Nanobody design against a Parabacteroides DUF721 domain-containing protein

Target sequence: MRRTNVQPIGEILRDFFEDNPEIYEKIMEVRIERTWPKILGPMAQQYTSLMYVRDRILYVYMKSAVLRTELLYCKDKLRDSINKELGSGYLFDLVIR

Starting nanobody, numbered sequentially along the chain: QVQLVESGGGLVRTGGSLRLSCAASGSGSRIIVAKWYRQAPGLQREWIATINSDGSANYASSVEGRFTGSRENEETVYLYLNNLEPEDTAVYYCEVALRGSYESYWGQGTQVTVSS

Modelled complex:
């Protein structure tokens, strides 16, 4: 007989993240950090000095003014590409400094 | 169903001030982050301000020192436009991220016209 009050692990994780949004934010930040070089290539990691997430906004600090300008022009496409890799619309905005 | 309404635009003389409002309505609407944009005729839409969840704000260099963003509450944010110049004439838009939804919401815009 199957127990109807046993939660699947996926449901437990979802409830945990709803109760702990700061932890979820940090996990998404780590996932984005691993995705960054996949989207932009190896130079992205070399020229990125700092990256963090706050309030569903990704903040990225670039060492290269040329790269910063290029990324600003495609900011919306870049955000959408990251969201596609995350499997959700998590990022609301992308700020490049 | 969530609706986002910008208001507070109008006609004002050079040097004047306006307060724009961006209000989310609907069950459980809570604004995490709001972004203000403007679009003048024939130009591309320009980001001008972001109002964060803690009430802090960031501004485009074109408006820094003149415009101030603030939060009224979790459902409403303001943009105070001071020392307005004719080049500030545009339709002003608000885009918000709401708690509990990955969708972004936009309003129809509010017209600001600054006469010389």

All structures here are computed, and every outcome is a prediction drawn from them rather than a measurement.

1. The nanobody receives T50Y and S53R in CDR2 and S104T in CDR3, and predicted affinity rises. T50 had no lasting contact, whereas the larger Y50 lies against target strand residues I57, D93 and V95 and hydrogen-bonds to D93. R53 keeps the backbone hydrogen bond to target D55, trades serine's other hydrogen bond for a salt bridge to it, and reaches target P21. T104 touches target F92 just as serine did. Nanobody N52 and S56 also pick up contacts with target R54. The CDR2 changes look the likeliest contributors, though none is isolated. All three replacements pass into the incumbent, the best design so far.

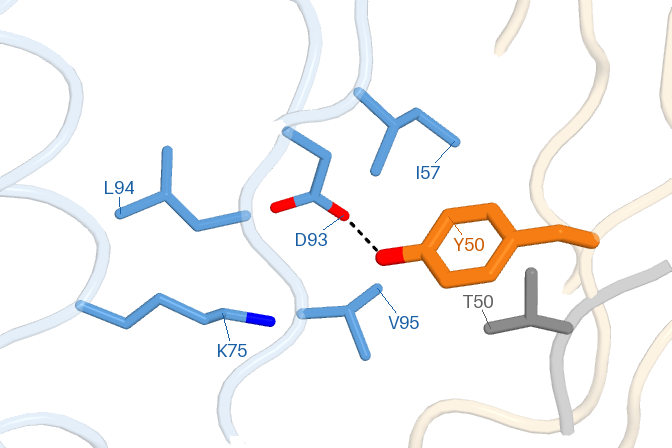
T50Y near target I57, D93 and V95, with the old side chain gray, the new one orange and target residues blue. Throughout, dashed lines are the polar contacts of just the one model drawn; the text follows the consensus of the predictions, so the two can differ.

2. N52Q, in CDR2, is predicted to be beneficial. Q52 still rests against target R54 and adds a hydrogen bond to target Y59, probably because the extra methylene brings its amide within reach. This variant becomes the incumbent.

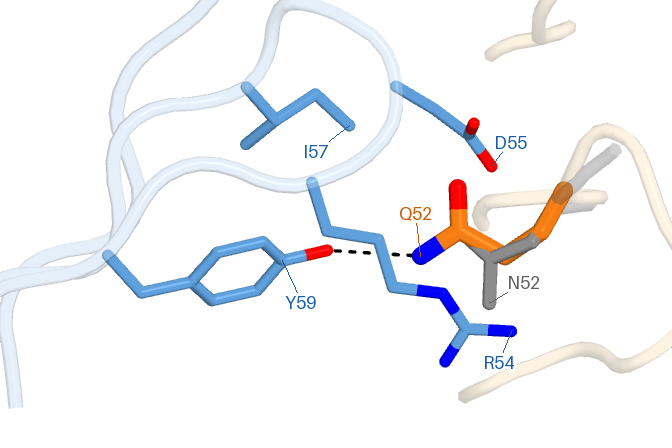
N52Q with target R54, D55, I57 and Y59.

3. With Y50F, D54Q and S56E, all in CDR2, predicted affinity falls sharply. No reliable complex is modelled, so only the old contacts offer clues. F50 lacks the hydroxyl that bonded to target D93, and Q54 lacks the charge that paired with target R54. E56 could in principle attract that arginine, but it replaces a small hydrogen-bonding partner with a much longer one. The incumbent stays.

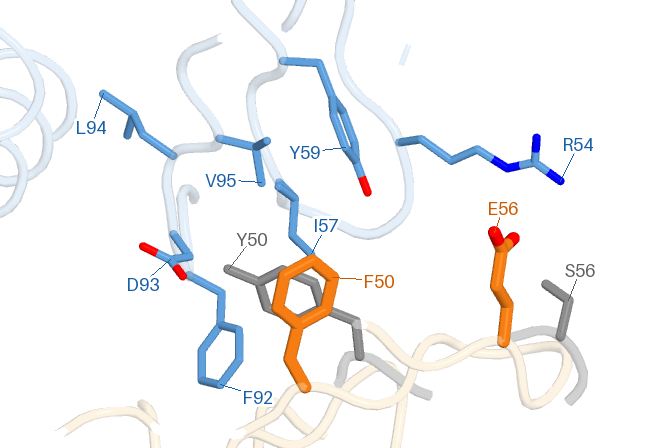
Y50F and S56E near target R54, I57, D93 and V95.

4. V33I in CDR1, together with Y50V and S56Y in CDR2, scores far below the incumbent and is dropped. The binding arrangement becomes uncertain. Valine is probably too short to cover target I57, D93 and V95 as Y50 does, while the other two replacements add bulk beside target F92 and R54. Their effects cannot be separated.

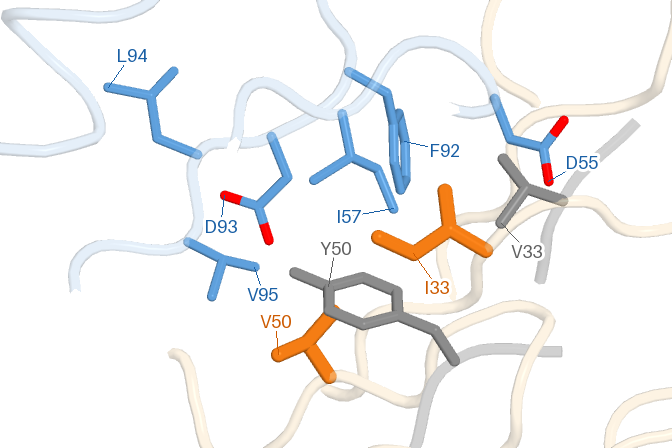
V33I and Y50V near target I57, F92, D93 and V95.

5. Combining S56D in CDR2 with G100H and Y102A in CDR3 is predicted to be strongly deleterious. The model finds no convincing placement. Y102 had hydrogen-bonded to target Y24 and nestled against target loop residues R56, S88, G89 and Y90, a surface that alanine can hardly cover. That loss is a plausible cause, but nanobody S56 also bonded to target R54, and G100, which only grazed target E18, may matter for loop shape. The incumbent is kept.

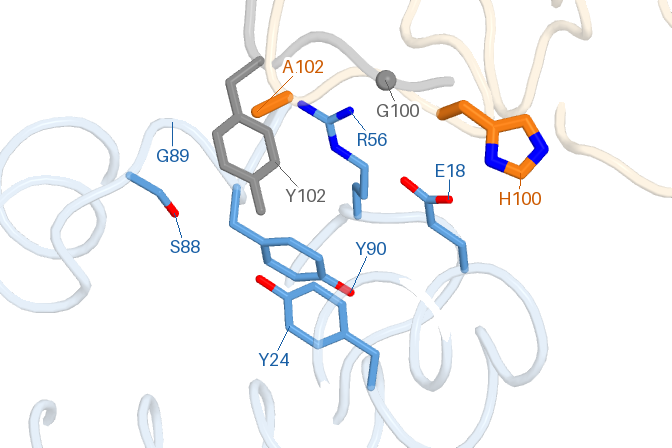
Y102A and G100H near target E18, Y24, R56 and Y90.

6. V33F, Y50Q and T104Y, one in each CDR, are expected to hurt badly. No dependable structure emerges. V33 and T104 both touched target F92, and two new rings there may crowd it. Q50 can form hydrogen bonds but lacks tyrosine's broad face for target I57 and V95. None of the three is retained.

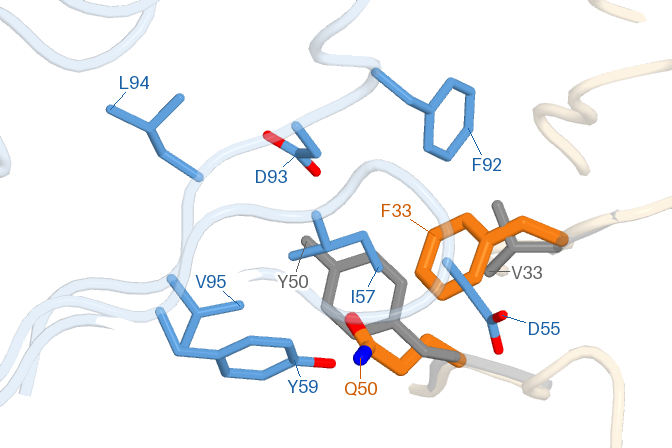
Y50Q and V33F, overlaid on the incumbent's pose, near target I57, F92, D93 and V95.

7. Predicted affinity decreases steeply with I32N alone, in CDR1. I32 sat against target D55, whereas N32 only brushes target D55 and R56. Over in CDR3, R99 also loses its contact with target E18 and its salt bridge to target D19. The hydrophobic isoleucine may therefore help position the neighbouring loop, even though its own target partner is charged. I32 stays.

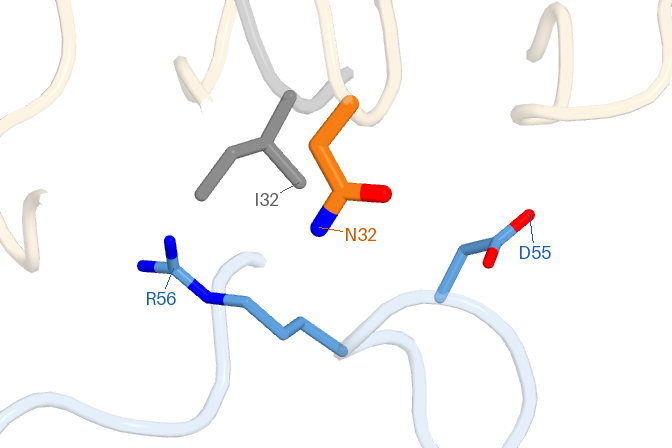
I32N with target D55 and R56.

8. Y50D, in CDR2, scores far below the incumbent. The complex cannot be modelled with confidence. Aspartate removes the ring that covered target I57 and V95, and would put a negative charge near target D93, formerly a hydrogen-bond partner. Lost packing and repulsion could both contribute, and Y50 is kept.

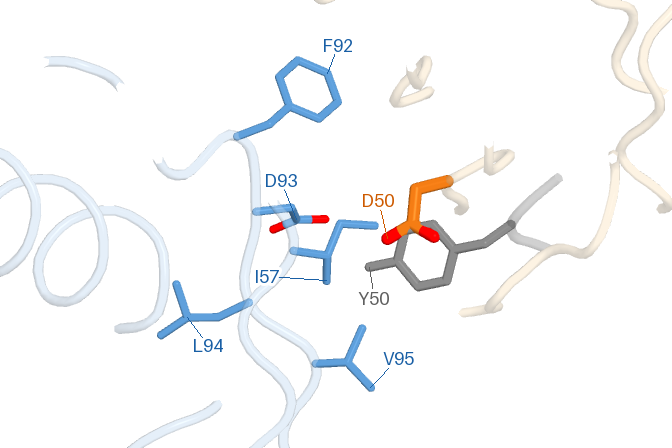
Y50D near target I57, D93 and V95.

9. The single CDR2 replacement Q52W is predicted to be highly deleterious. It yields no trustworthy pose. Q52 fitted against target R54 while bonding to target Y59, and a rigid indole is probably too large to do the same, although tryptophan often stacks well on arginine. The incumbent is unchanged.

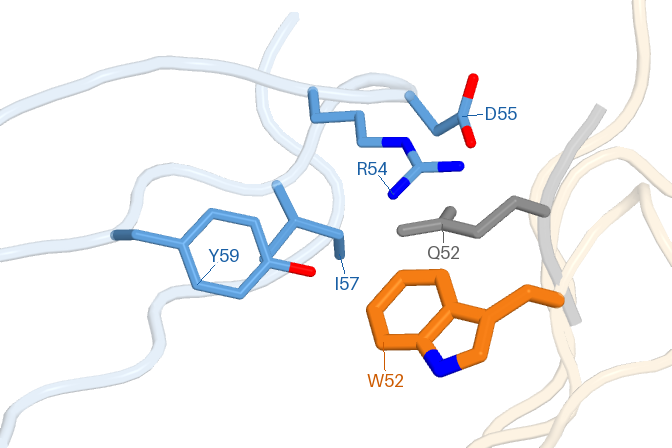
Q52W with target R54, D55, I57 and Y59.

10. When R53S in CDR2 is paired with A97I in CDR3, predicted affinity falls a long way. The nanobody has no clear placement. Serine cannot supply the salt bridge to target D55 and is unlikely to reach target P21. However, the starting design did dock with S53, so crowding of target F92 by I97, where alanine had fitted, is also a suspect. Both replacements are discarded.

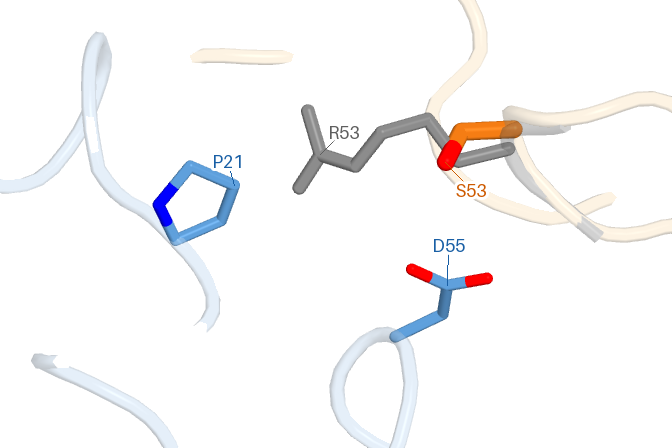
R53S, overlaid on the incumbent's pose, with target P21 and D55.

11. I32W in CDR1, Y50K in CDR2 and R99N in CDR3 together are expected to hurt severely. The modelled complex is unreliable. K50 might pair with target D93 but gives up the aromatic surface, W32 adds considerable bulk beside target D55, and N99 cannot make arginine's salt bridge to target D19. Any of these could be responsible, and the incumbent stands.

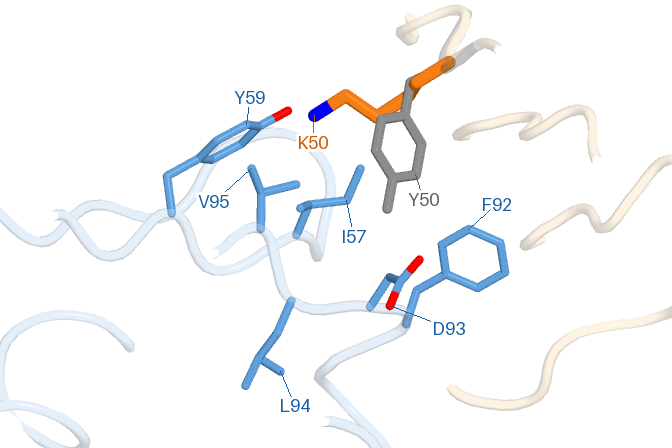
Y50K, overlaid on the incumbent's pose, near target I57, D93 and V95.

12. With G28I in CDR1 and N58D in CDR2, predicted affinity increases. N58 had only skimmed target Y59 and R97, while the similarly sized but charged D58 forms a salt bridge with R97. Position 28 makes no persistent contact before or after, and nanobody V33 gains one with target D55. The new charge pair is the most direct explanation, though I28 could act through the shape of CDR1. Both replacements enter the incumbent.

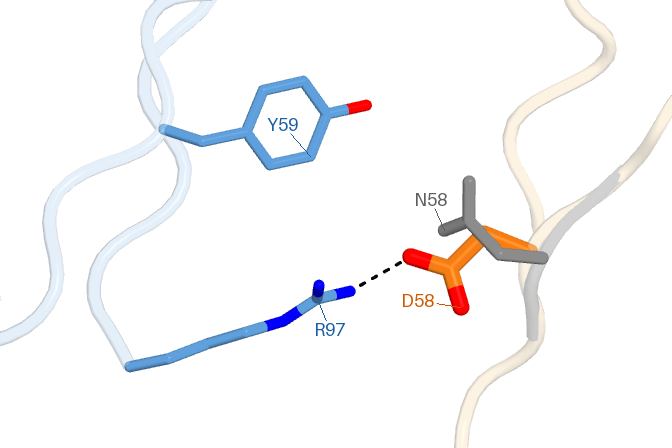
N58D with target Y59 and R97.

13. Y50S, in CDR2, is predicted to be strongly deleterious. Serine keeps a hydroxyl but makes no stable contact, leaving target I57, D93 and V95 behind. Nanobody Q52 also comes away from target R54, and nanobody R53 loses target P21 and the backbone hydrogen bond to target D55, though it now leans on D55. Tyrosine's reach and ring seem to help seat the whole of CDR2, and it is retained.

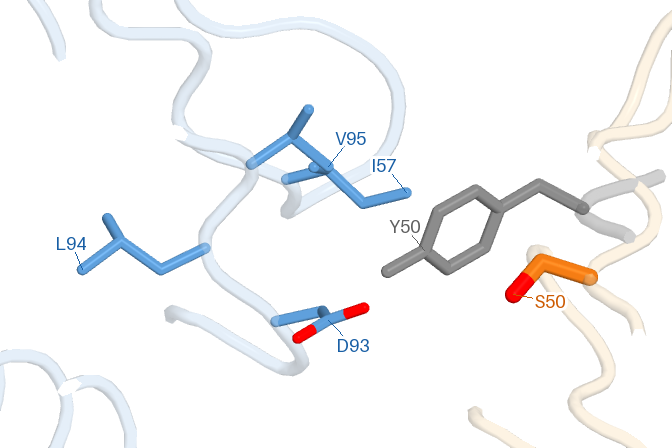
Y50S near target I57, D93, L94 and V95.

14. A variant with R53N and S56R in CDR2 and G100N in CDR3 scores well below the incumbent, a large drop. N53 preserves the backbone hydrogen bond to target D55 but loses the salt bridge and the contact with target P21. Nanobody R56 brings positive charge close to target R54, where serine had hydrogen-bonded. N100, like glycine, hardly meets target E18. Further losses separate nanobody V33 from target D55 and nanobody R99 from its packing against target E18, and break the salt bridge from nanobody D58 to target R97. A new backbone hydrogen bond between nanobody L98 and target R56 evidently does not compensate. Poorer charge matching is a likely cause, and the variant is set aside.

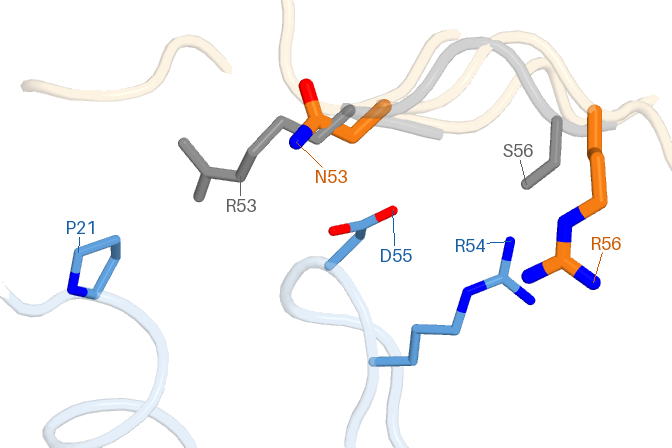
R53N and S56R with target P21, R54 and D55.

15. L98R, in CDR3, is expected to hurt. Leucine and arginine both make only marginal contact with target R56, so the contacts do not explain the decrease. L98 remains.

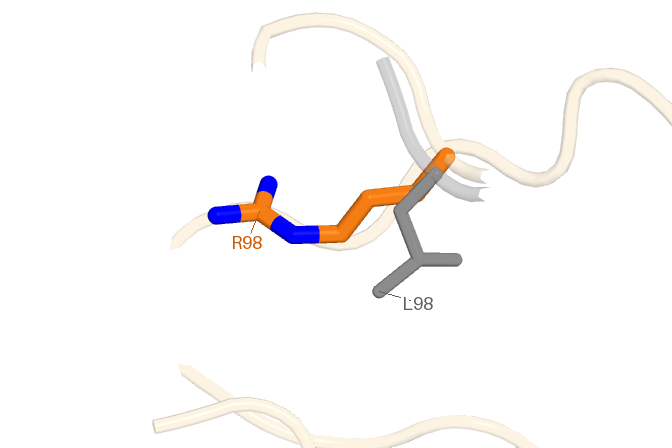
L98R, with no target residue close enough to be drawn.

16. Predicted affinity decreases greatly with V33Y in CDR1, D58M in CDR2 and L98P in CDR3. No credible pose is found. Y33 may be too large for valine's place against target D55 and F92, and M58 cannot form the salt bridge to target R97. L98 had little target contact, but proline could distort its loop. The incumbent holds.

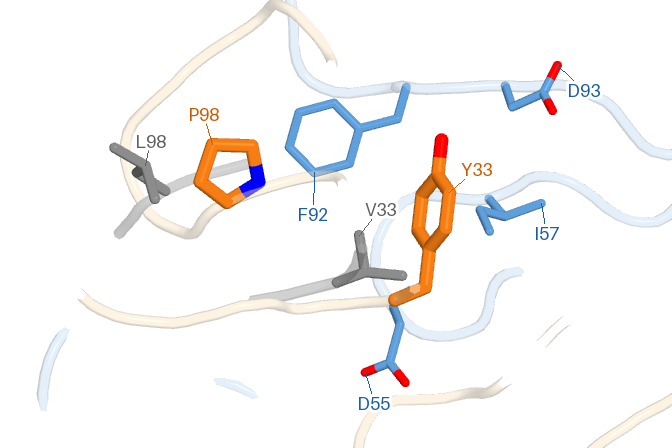
V33Y and L98P near target D55, I57, F92 and D93.

The best design is the one from step 12, carrying G28I, T50Y, N52Q, S53R, N58D and S104T. It scores far above the start, and its predicted interface is moderately confident.

Final nanobody: QVQLVESGGGLVRTGGSLRLSCAASGSISRIIVAKWYRQAPGLQREWIAYIQRDGSADYASSVEGRFTGSRENEETVYLYLNNLEPEDTAVYYCEVALRGSYETYWGQGTQVTVSS

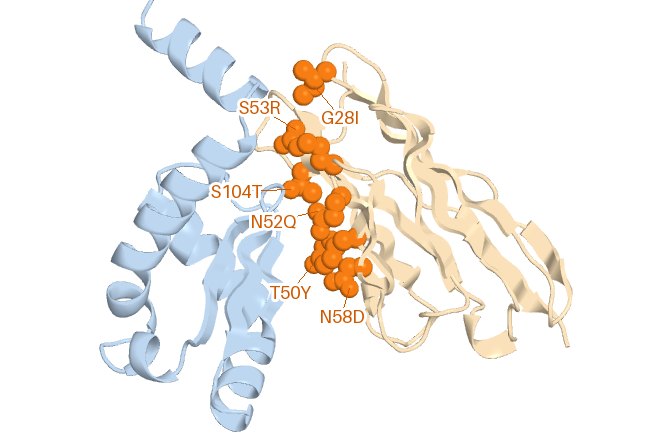
The final complex, with the target pale blue, the nanobody pale orange and side chains that differ from the start as orange spheres.

Against this target, the predictions favor a nanobody that covers the strand surface and matches the charges around it. They favor tyrosine at position 50, spanning target I57, D93 and V95, glutamine at 52 to reach target Y59, and hydrophobic isoleucine at 32. Single replacements support each of these choices, as well as leucine over arginine at 98.

The remaining preferences rest on modelled contacts and combined replacements. Positive nanobody residues meet target acids: K35 with D93 (despite nearby target K75), R53 with D55, and R99 with E18 and D19. Nanobody D54 and D58 meet target R54 and R97, respectively, and the small S56 hydrogen-bonds to target R54. Compact V33, A97 and T104 join K35 and E95 around target F92, while nanobody Y102 covers the target's S88–Y90 loop and bonds to target Y24.

The predictions disfavor small polar or acidic residues at nanobody position 50, asparagine at 32 and tryptophan at 52. Less certainly, they argue against extra bulk around target F92, positive charge beside target R54, and removal of the Y102 ring or the existing salt bridges.